The target was the bacterial co-chaperonin GroES: MKIRPLHDRVIIKRKEAESKSAGGIVLTGSAAGKSTRGKVLAVGNGRILDNGETKPLDVKIGDIVIFNDGYGVKVEKIDNDEVLIMSESDILAIVEK

The starting antibody Fv, numbered sequentially along its heavy (H:) and light (L:) chains, was: VH: QVQLVQSGAEVKKPGSSVKVSCKASGGSVSELGISWVRQAPGQGLEWMGWIFPKYNLKNYAQKFQGRVIITADESSNTAYMELNSLKSEDTAVYYCAKANDDGGRFYLLLLDSPLDIWGQGTMVTVSS VL: DIVLTQTPLSLPVSLGDQASISCRSSQSIKDVFGHDTLHWYLQKPGQSPKLLIYKVSNRYSGVPDRFSGSGSGTDFTLKISRVEAEDLGVYFCSQSNDDYPGTFGAGTKLELK

Folding the sequences together gives this model.
């Protein structure tokens, strides 16, 4: 069974948040609800424009992204694996090598 | 069942290029993850790169970056590997192989997949 | 790149022997869900490689149950419980971690004494 997001949605595996500073101190509160990192598991076919054409996503499978973990991000559990489903607009940046 | 049939053996001079074809049957090349792996005489396997046309994804091993071009042509149902600026150490059997798409929930997991169907190999000899 | 180190490089056996081949990775080969992406192939003389075991311990279709894989972390093993003549050839481990390019071990030649 493959799971495909619709339109401009993406499915993301949240990367483990780095919760420690260089000295091993757990960082809390300051990044809560603003941005986090994830790996793109699947991408939709694109957003349907007013003229009926489909605009493909700029995000690709395998990308590491920084996203806004807000209300519109859906958490789903699939075979004991937790994934996030969001629209492309919730993705703030692609981490390039 | 998918089958991969490769083009015939080639003899090339140093500095030239080779383009090996890998024709798929029993499936569409655009739906497959195709890797290219080579094996020098008497040596082990060396991954060169892969293509997954459906997602417009490619990746090349760093050793071959800048010399290898991997493409797929949906109309002929054929994947290609072109290796430029050939040297004698490029003498090898070149294989195409398909990623196993069994059991993954997400398309990313096809990138993690083993190679389950292999072409017969194409011997490329580079000699002056 | 992730280096896979196979030992031994040559394994002389008699038919009916148990054989064991080690593959060690230079670093973690887990996928994004934490599963080890270690695979085993057999290349018989004059043939293309064939998939035997994928993701550590899963036998590929048609592979006899005398083949088994195990391991975790960076240390993996392929075992053959009773070597048959059709098992002779070169065994390769490989990894296909989604953060790194795929790599192969150098191979282990299983041959008659």
């Amino acid at each position: 069974m493959k799971i495909r997001p619709l339109h401009d949605r993406v499915i993301i595996k949240r990367k483990e948040a780095e919760s420690k500073s260089a000295g091993g101190i757990v960082l809390t509160g300051s990044a809560a609800g603003k941005s986090t990192r994830g790996k793109v598991l699947a991408v939709g076919n694109g957003r349907i424009l007013d003229n009926g054409e489909t605009k493909p996503l700029d995000v690709k499978i395998g990308d590491i992204v920084i996203f806004n973990d807000g209300y519109g991000v859906k958490v789903e559990k699939i075979d004991n694996d937790e994934v996030l489903i969001m629209s492309e607009s919730d993705i703030l940046a692609i981490v390039e090598k | 069942q998918v089958q991969l049939v490769q083009s015939g053996a080639e003899v090339k001079k140093p500095g030239s290029s080779v383009k090996v074809s890998c024709k798929a049957s029993g499936g569409s090349v655009s739906e497959l993850g195709i890797s290219w792996v080579r094996q020098a005489p008497g040596q082990g396997l060396e991954w060169m790169g892969w293509i997954f046309p459906k997602y417009n994804l490619k990746n090349y091993a760093q050793k071959f970056q800048g010399r290898v071009i991997i493409t797929a042509d949906e109309s002929s149902n054929t994947a290609y590997m072109e290796l430029n600026s050939l040297k004698s150490e490029d003498t090898a059997v070149y294989y195409c192989a398909k990623a196993n798409d069994d059991g993954g929930r997400f398309y990313l997991l096809l990138l993690d997949s083993p190679l389950d169907i292999w072409g017969q190999g194409t011997m490329v000899t580079v000699s002056s | 790149d992730i280096v896979l180190t196979q030992t031994p490089l040559s394994l002389p056996v008699s038919l009916g022997d148990q054989a064991s081949i080690s593959c060690r990775s230079s670093q973690s080969i887990k996928d994004v869900f934490g599963h080890d992406t270690l695979h085993w192939y057999l290349q018989k003389p004059g043939q293309s490689p064939k998939l035997l075991i994928y993701k550590v311990s899963n036998r590929y279709s048609g592979v006899p149950d005398r083949f088994s894989g195990s391991g975790s972390g960076t240390d993996f093993t392929l075992k053959i419980s009773r070597v048959e003549a059709e098992d002779l050839g070169v065994y390769f481990c490989s990894q296909s971690n989604d953060d790194y390019p795929g790599t192969f071990g150098a191979g282990t030649k299983l041959e008659l004494k």

All structures and binding effects reported here, however plausible, were computed rather than measured.

Trial 1 introduced H:Y107P in CDR-H3, where the tyrosine lay against Lys2 of the target (whose residues carry no prefix). The replacement raised the predicted affinity, and this variant became the current lead. Proline left Lys2 and settled against Ala42 and Ile61. Its compact, nonpolar ring probably suited these side chains, and it may also have stiffened the loop in a useful shape.

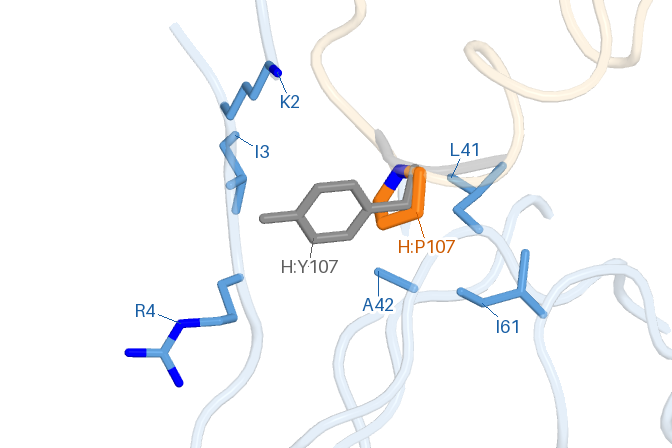
H:Y107P is shown near Lys2, Ala42 and Ile61, with the old side chain in gray, the new one in orange and target residues in blue. Here and below, any dashes link polar atoms that lie close in one sampled model; a bond that most other predictions lack is treated as absent in the text.

Trial 2 tested H:F106V at the neighboring position, where phenylalanine occupied a hydrophobic patch formed by Ile3, Ile11, Leu41, Ile78 and Val83. The resulting complex was predicted to be looser than that of the current lead, so phenylalanine stayed. Valine reached only Leu41, and although L:Val32 also gained contact with that residue, the salt bridge from H:Asp101 to Lys2 was lost. Valine was presumably too short to cover the patch.

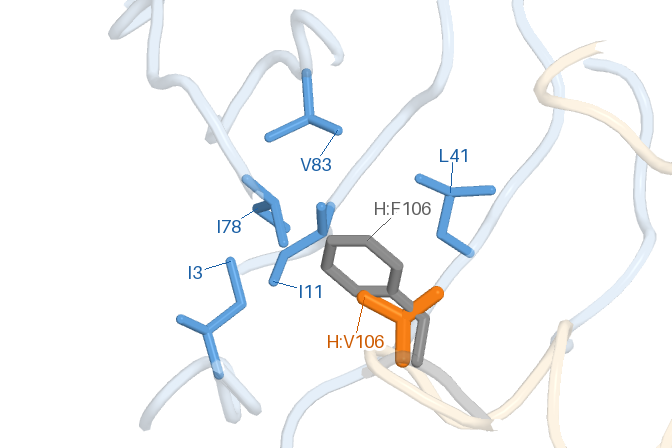
H:F106V is shown with Ile3, Ile11, Leu41, Ile78 and Val83.

Trial 3 made the same exchange in CDR-L1, L:F33V, at a ring that touched Lys13, Leu41 and Asp81. Predicted binding was essentially level with the current lead, and the replacement was not kept. Valine retained only Asp81. Elsewhere, the H:Gly104 backbone gained a hydrogen bond to Lys2, while H:Arg105 bonded to the Met1 backbone and touched Ile3. Either these gains offset the loss or the ring had contributed little.

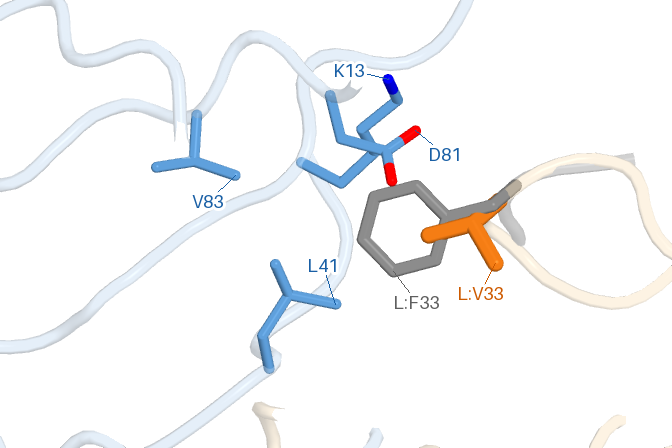
L:F33V is shown with Lys13, Leu41, Asp81 and Val83.

Trial 4 combined H:L108E with L:D98G. The CDR-H3 leucine rested on Lys39, Leu41 and Ile61 and shared a main-chain hydrogen bond with Leu41, while the CDR-L3 aspartate formed a salt bridge with Lys39. Bearing both replacements, the binder was predicted to bind less strongly, and both were discarded. Glutamate preserved the leucine's contacts and added a salt bridge to Lys39, but glycine only grazed that lysine. Placing a charge beside Leu41 and Ile61 may have been costly, as may removing the aspartate; the trial could not separate these effects.

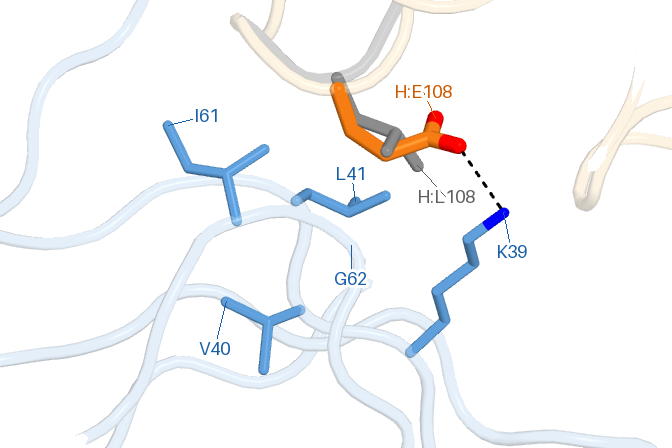
H:L108E is shown with Lys39, Leu41 and Ile61.

Trial 5 examined H:R105P in CDR-H3. The arginine lay along Asp79, formed salt bridges with Asp79 and Asp81, and hydrogen-bonded to the Ile78 backbone, while its own main chain paired with that of Ile3. In this variant the modelled hold on the target was stronger, making it the current lead. Proline gave up the salt bridges but kept the Ile3 pairing and nestled against Ile78, and the H:Gly104 backbone gained a hydrogen bond to Lys2. A rigid backbone and a nonpolar contact were apparently worth more than the ion pairs, which often contribute little when exposed to water.

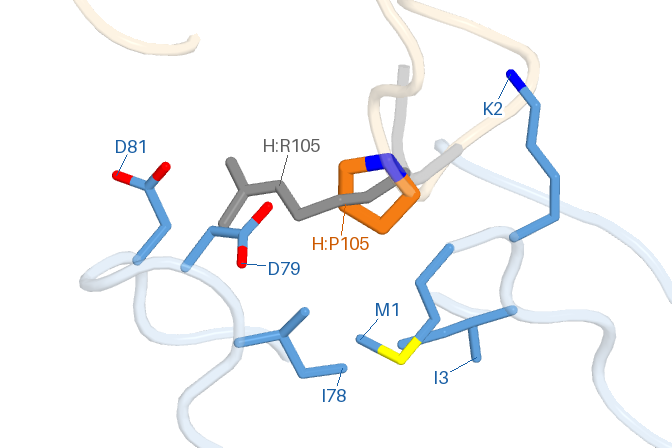
H:R105P is shown with Lys2, Ile3, Ile78, Asp79 and Asp81.

Trial 6 introduced L:F33K at the CDR-L1 phenylalanine, which still contacted Lys13, Leu41 and Asp81. Computed affinity worsened greatly, and the current lead stood. Lysine formed salt bridges with Asp79 and Asp81 and a hydrogen bond to the Asp79 backbone, but abandoned Lys13 and Leu41. L:Val32 also lost Lys13, while H:Pro107 gained Leu41. Since valine at L:33 had shed the same contacts without penalty, the likelier cause was the positive charge, perhaps repelled by Lys13 or poorly solvated at the interface.

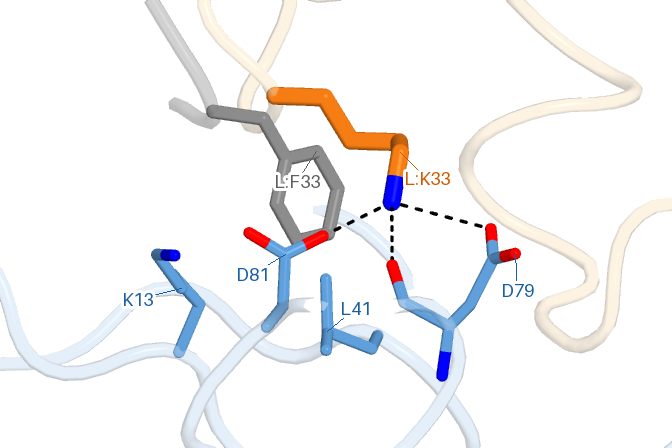
L:F33K is shown with Lys13, Leu41, Asp79 and Asp81.

Trial 7 applied H:L108F to the leucine lying across Lys39, Leu41 and Ile61. The replacement raised the predicted affinity and was carried into the current lead. Phenylalanine maintained those contacts and the main-chain hydrogen bond with Leu41, and extended to Gly62. The broader ring probably buried more nonpolar surface, helped by the room that a glycine leaves on the target.

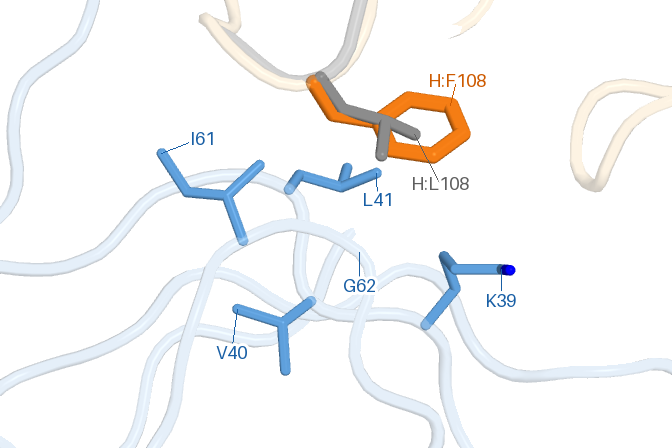
H:L108F is shown with Lys39, Leu41, Ile61 and Gly62.

Trial 8 paired H:G33V in CDR-H1 with H:L57N in CDR-H2. The glycine had no persistent contact with the target, and the leucine leaned on Lys60. The complex was expected to be tighter than with the current lead, and both replacements were adopted. Asparagine stayed against Lys60 and added a hydrogen bond to the Ile61 backbone, whereas valine made no lasting target contact. H:Tyr55 also reached Val43, and L:Asp98 gained a backbone hydrogen bond with Lys97. The amide offered a plausible explanation, but valine could have acted indirectly by shaping the loops, and neither was tested alone.

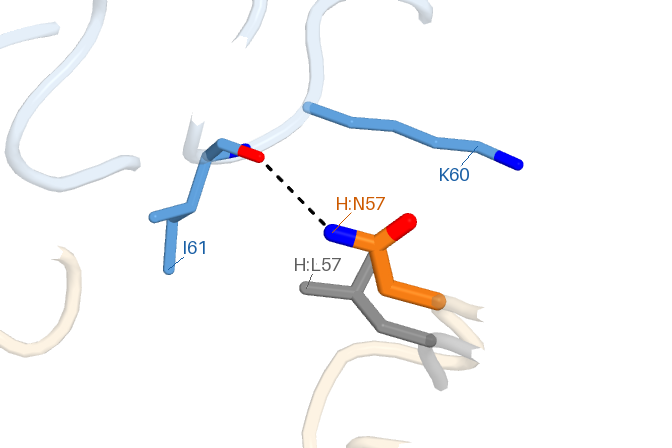
H:L57N is shown with Lys60 and Ile61.

Trial 9 used H:Y55F to remove the hydroxyl from a CDR-H2 ring that touched Val43 and Ile61. Modelled binding was about flat against the current lead, and tyrosine was retained. Phenylalanine met the same residues, suggesting that the ring supplied the nonpolar contact and the hydroxyl added little.

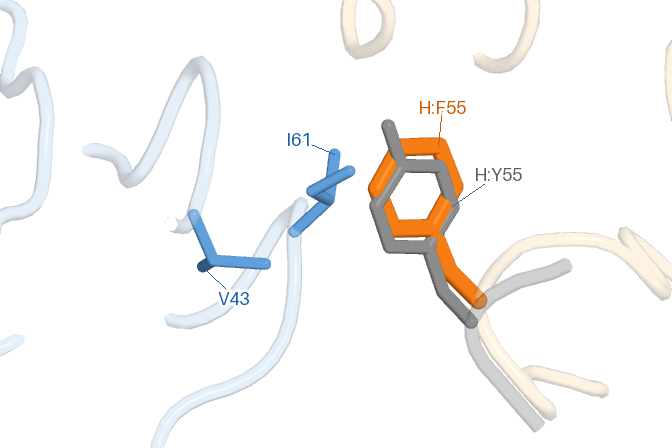
H:Y55F is shown with Val43 and Ile61.

Trial 10 tested L:D98E, lengthening the aspartate that paired with Lys39 and shared a backbone hydrogen bond with Lys97. With this replacement the binder was predicted to bind with much the same strength, so the current lead was unchanged. Glutamate kept the salt bridge but not the Lys97 bond, and H:Asn57 lost its contact with Lys60. The flexible Lys39 side chain could probably accommodate an acid of either length.

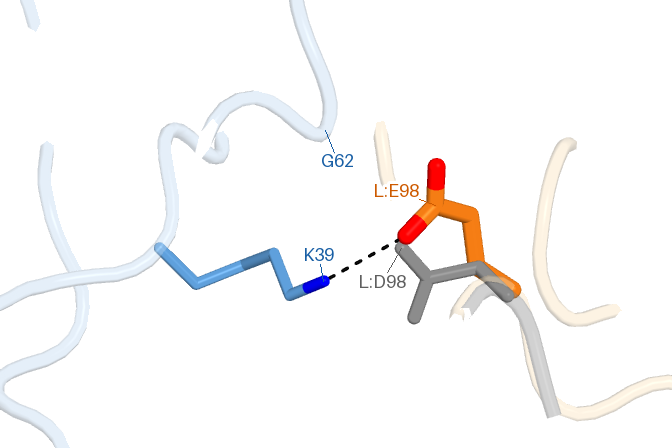
L:D98E is shown with Lys39 and Gly62.

Trial 11 introduced H:F108G, removing the ring that spanned Lys39, Leu41, Ile61 and Gly62. The variant's predicted hold on the target was weaker, and phenylalanine remained. Only the main-chain hydrogen bond with Leu41 survived at this position. New contacts from H:Phe106 to Ile3 and from L:Asp99 to Lys15, the latter a salt bridge, did not make up the difference. The computed order of phenylalanine over both leucine and glycine suggested that this site rewarded hydrophobic bulk.

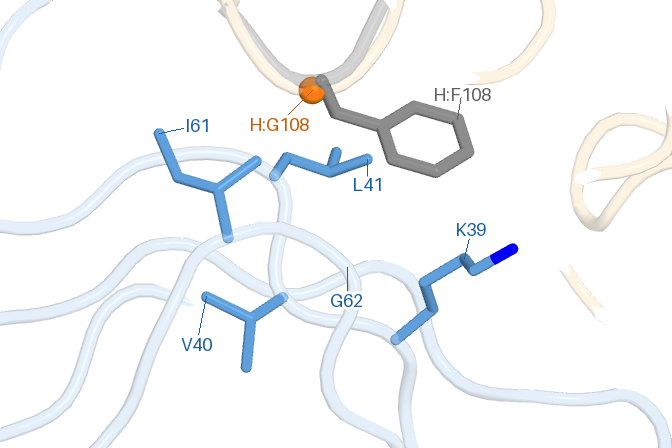
H:F108G is shown with Lys39, Leu41, Ile61 and Gly62.

Trial 12 examined L:F33L at the ring adjoining Lys13, Leu41 and Asp81. Computed affinity was roughly maintained, and the replacement was not adopted. Leucine touched Lys13 and Asp81 but no longer Leu41. H:Asn56 gained a backbone hydrogen bond with Lys60 and L:Asp98 lay against Lys39, while H:Phe108 lost Gly62. Together with the valine and lysine variants, this implied that L:33 accepted nonpolar residues of varied size much more readily than a positive charge.

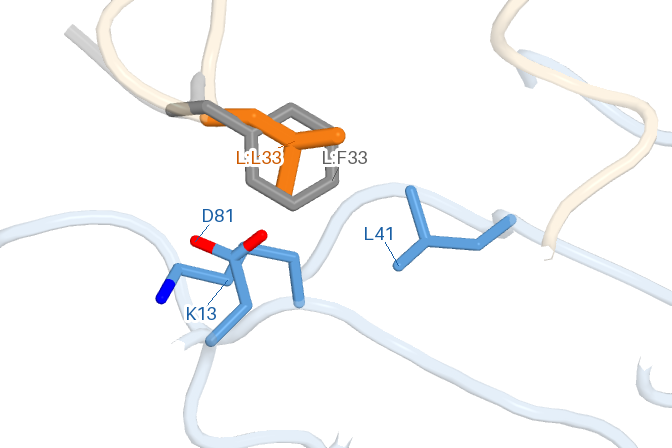
L:F33L is shown with Lys13, Leu41 and Asp81.

Trial 13 applied H:G104I to the CDR-H3 glycine whose backbone hydrogen-bonded to Lys2. The replacement sharply lowered the predicted affinity and was rejected. Isoleucine only brushed Met1 and Lys2, and the hydrogen bond disappeared. So did the salt bridge from H:Asp101 to Lys2 and the contacts of H:Pro105 with Ile78 and H:Asn57 with Lys60. In exchange, H:Phe52 reached Ile61, H:Phe106 reached Ile3 and L:Phe33 reached Val83. Such scattered changes suggested a shifted loop, perhaps because glycine allowed a backbone conformation that a branched residue could not easily adopt.

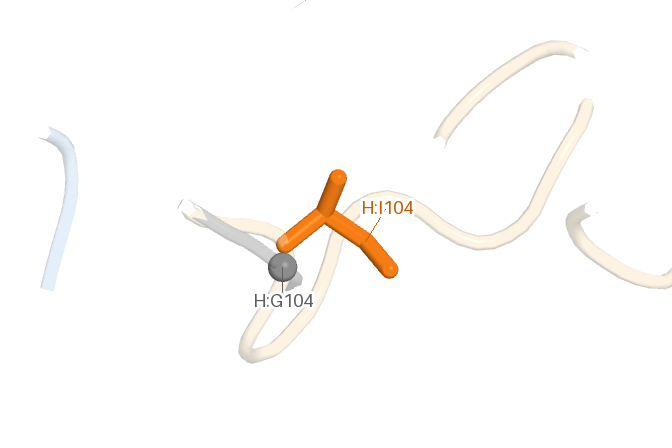
H:G104I is shown with no target residue close enough to be drawn.

Trial 14 tested L:D99E at the other CDR-L3 aspartate that formed a salt bridge with Lys39. The modelled complex was about as tight as that of the current lead, which was kept. Glutamate lay along Lys39 and formed salt bridges with both it and Lys15, while L:Asp98 lost its hydrogen bond with Lys97. The added ion pair may have been too weak to matter, or was offset by that loss.

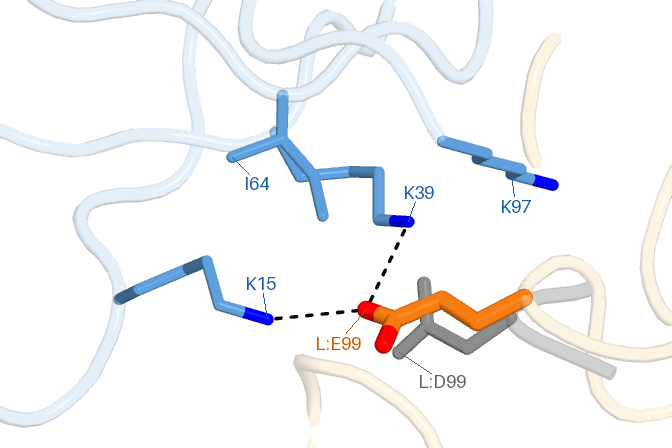
L:D99E is shown with Lys15, Lys39 and Lys97.

Trial 15 introduced H:F106Y at the ring then seated among Ile11, Leu41, Ile78 and Val83. Predicted binding was neither clearly up nor down against the current lead, and phenylalanine stayed. Tyrosine preserved these contacts except for Val83. Unlike valine, it presumably covered enough of the patch, with the hydroxyl bringing no net benefit.

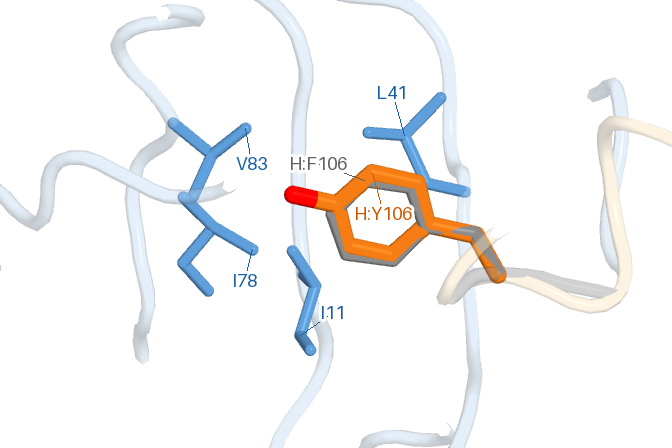
H:F106Y is shown with Ile11, Leu41, Ile78 and Val83.

The best design overall emerged from trial 8 and carried H:G33V, H:L57N, H:R105P, H:Y107P and H:L108F. It was predicted to bind far better than the starting Fv, with a confidently modelled interface.

Its sequence was: VH: QVQLVQSGAEVKKPGSSVKVSCKASGGSVSELVISWVRQAPGQGLEWMGWIFPKYNNKNYAQKFQGRVIITADESSNTAYMELNSLKSEDTAVYYCAKANDDGGPFPFLLLDSPLDIWGQGTMVTVSS VL: DIVLTQTPLSLPVSLGDQASISCRSSQSIKDVFGHDTLHWYLQKPGQSPKLLIYKVSNRYSGVPDRFSGSGSGTDFTLKISRVEAEDLGVYFCSQSNDDYPGTFGAGTKLELK

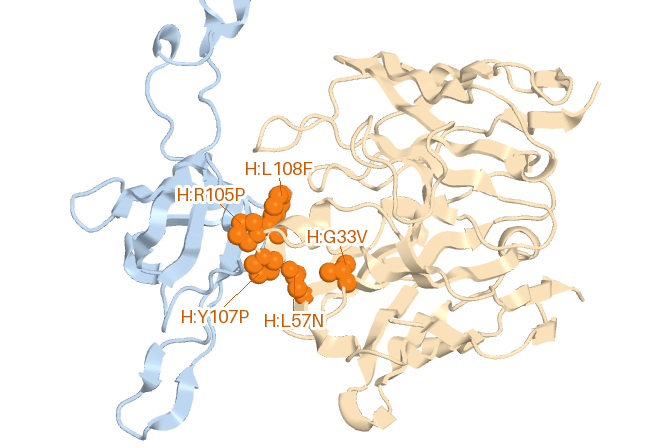
The whole final complex is shown with the target in pale blue, the binder in pale orange and the side chains that differ from the start as orange spheres.

Taken together, the predictions favored a CDR-H3 that paired its backbone with Ile3 and Leu41 and covered the surrounding nonpolar surface. They preferred glycine at H:104, prolines at H:105 and H:107, phenylalanine or tyrosine at H:106 against Ile11, Leu41 and Ile78, and phenylalanine at H:108 across Lys39, Leu41, Ile61 and Gly62. Around this core, either aromatic residue served at H:55, each nonpolar residue tried served at L:33, and either acid served at L:98 and L:99 opposite Lys39. Asparagine at H:57 and valine at H:33 were supported only as a pair.

The predictions argued most strongly against isoleucine at H:104 and lysine at L:33, and also against small side chains at H:106 or H:108 and the combination of H:L108E with L:D98G. No replacement that added a salt bridge at its own position improved predicted binding; the models instead favored hydrophobic coverage and preserved backbone hydrogen bonds.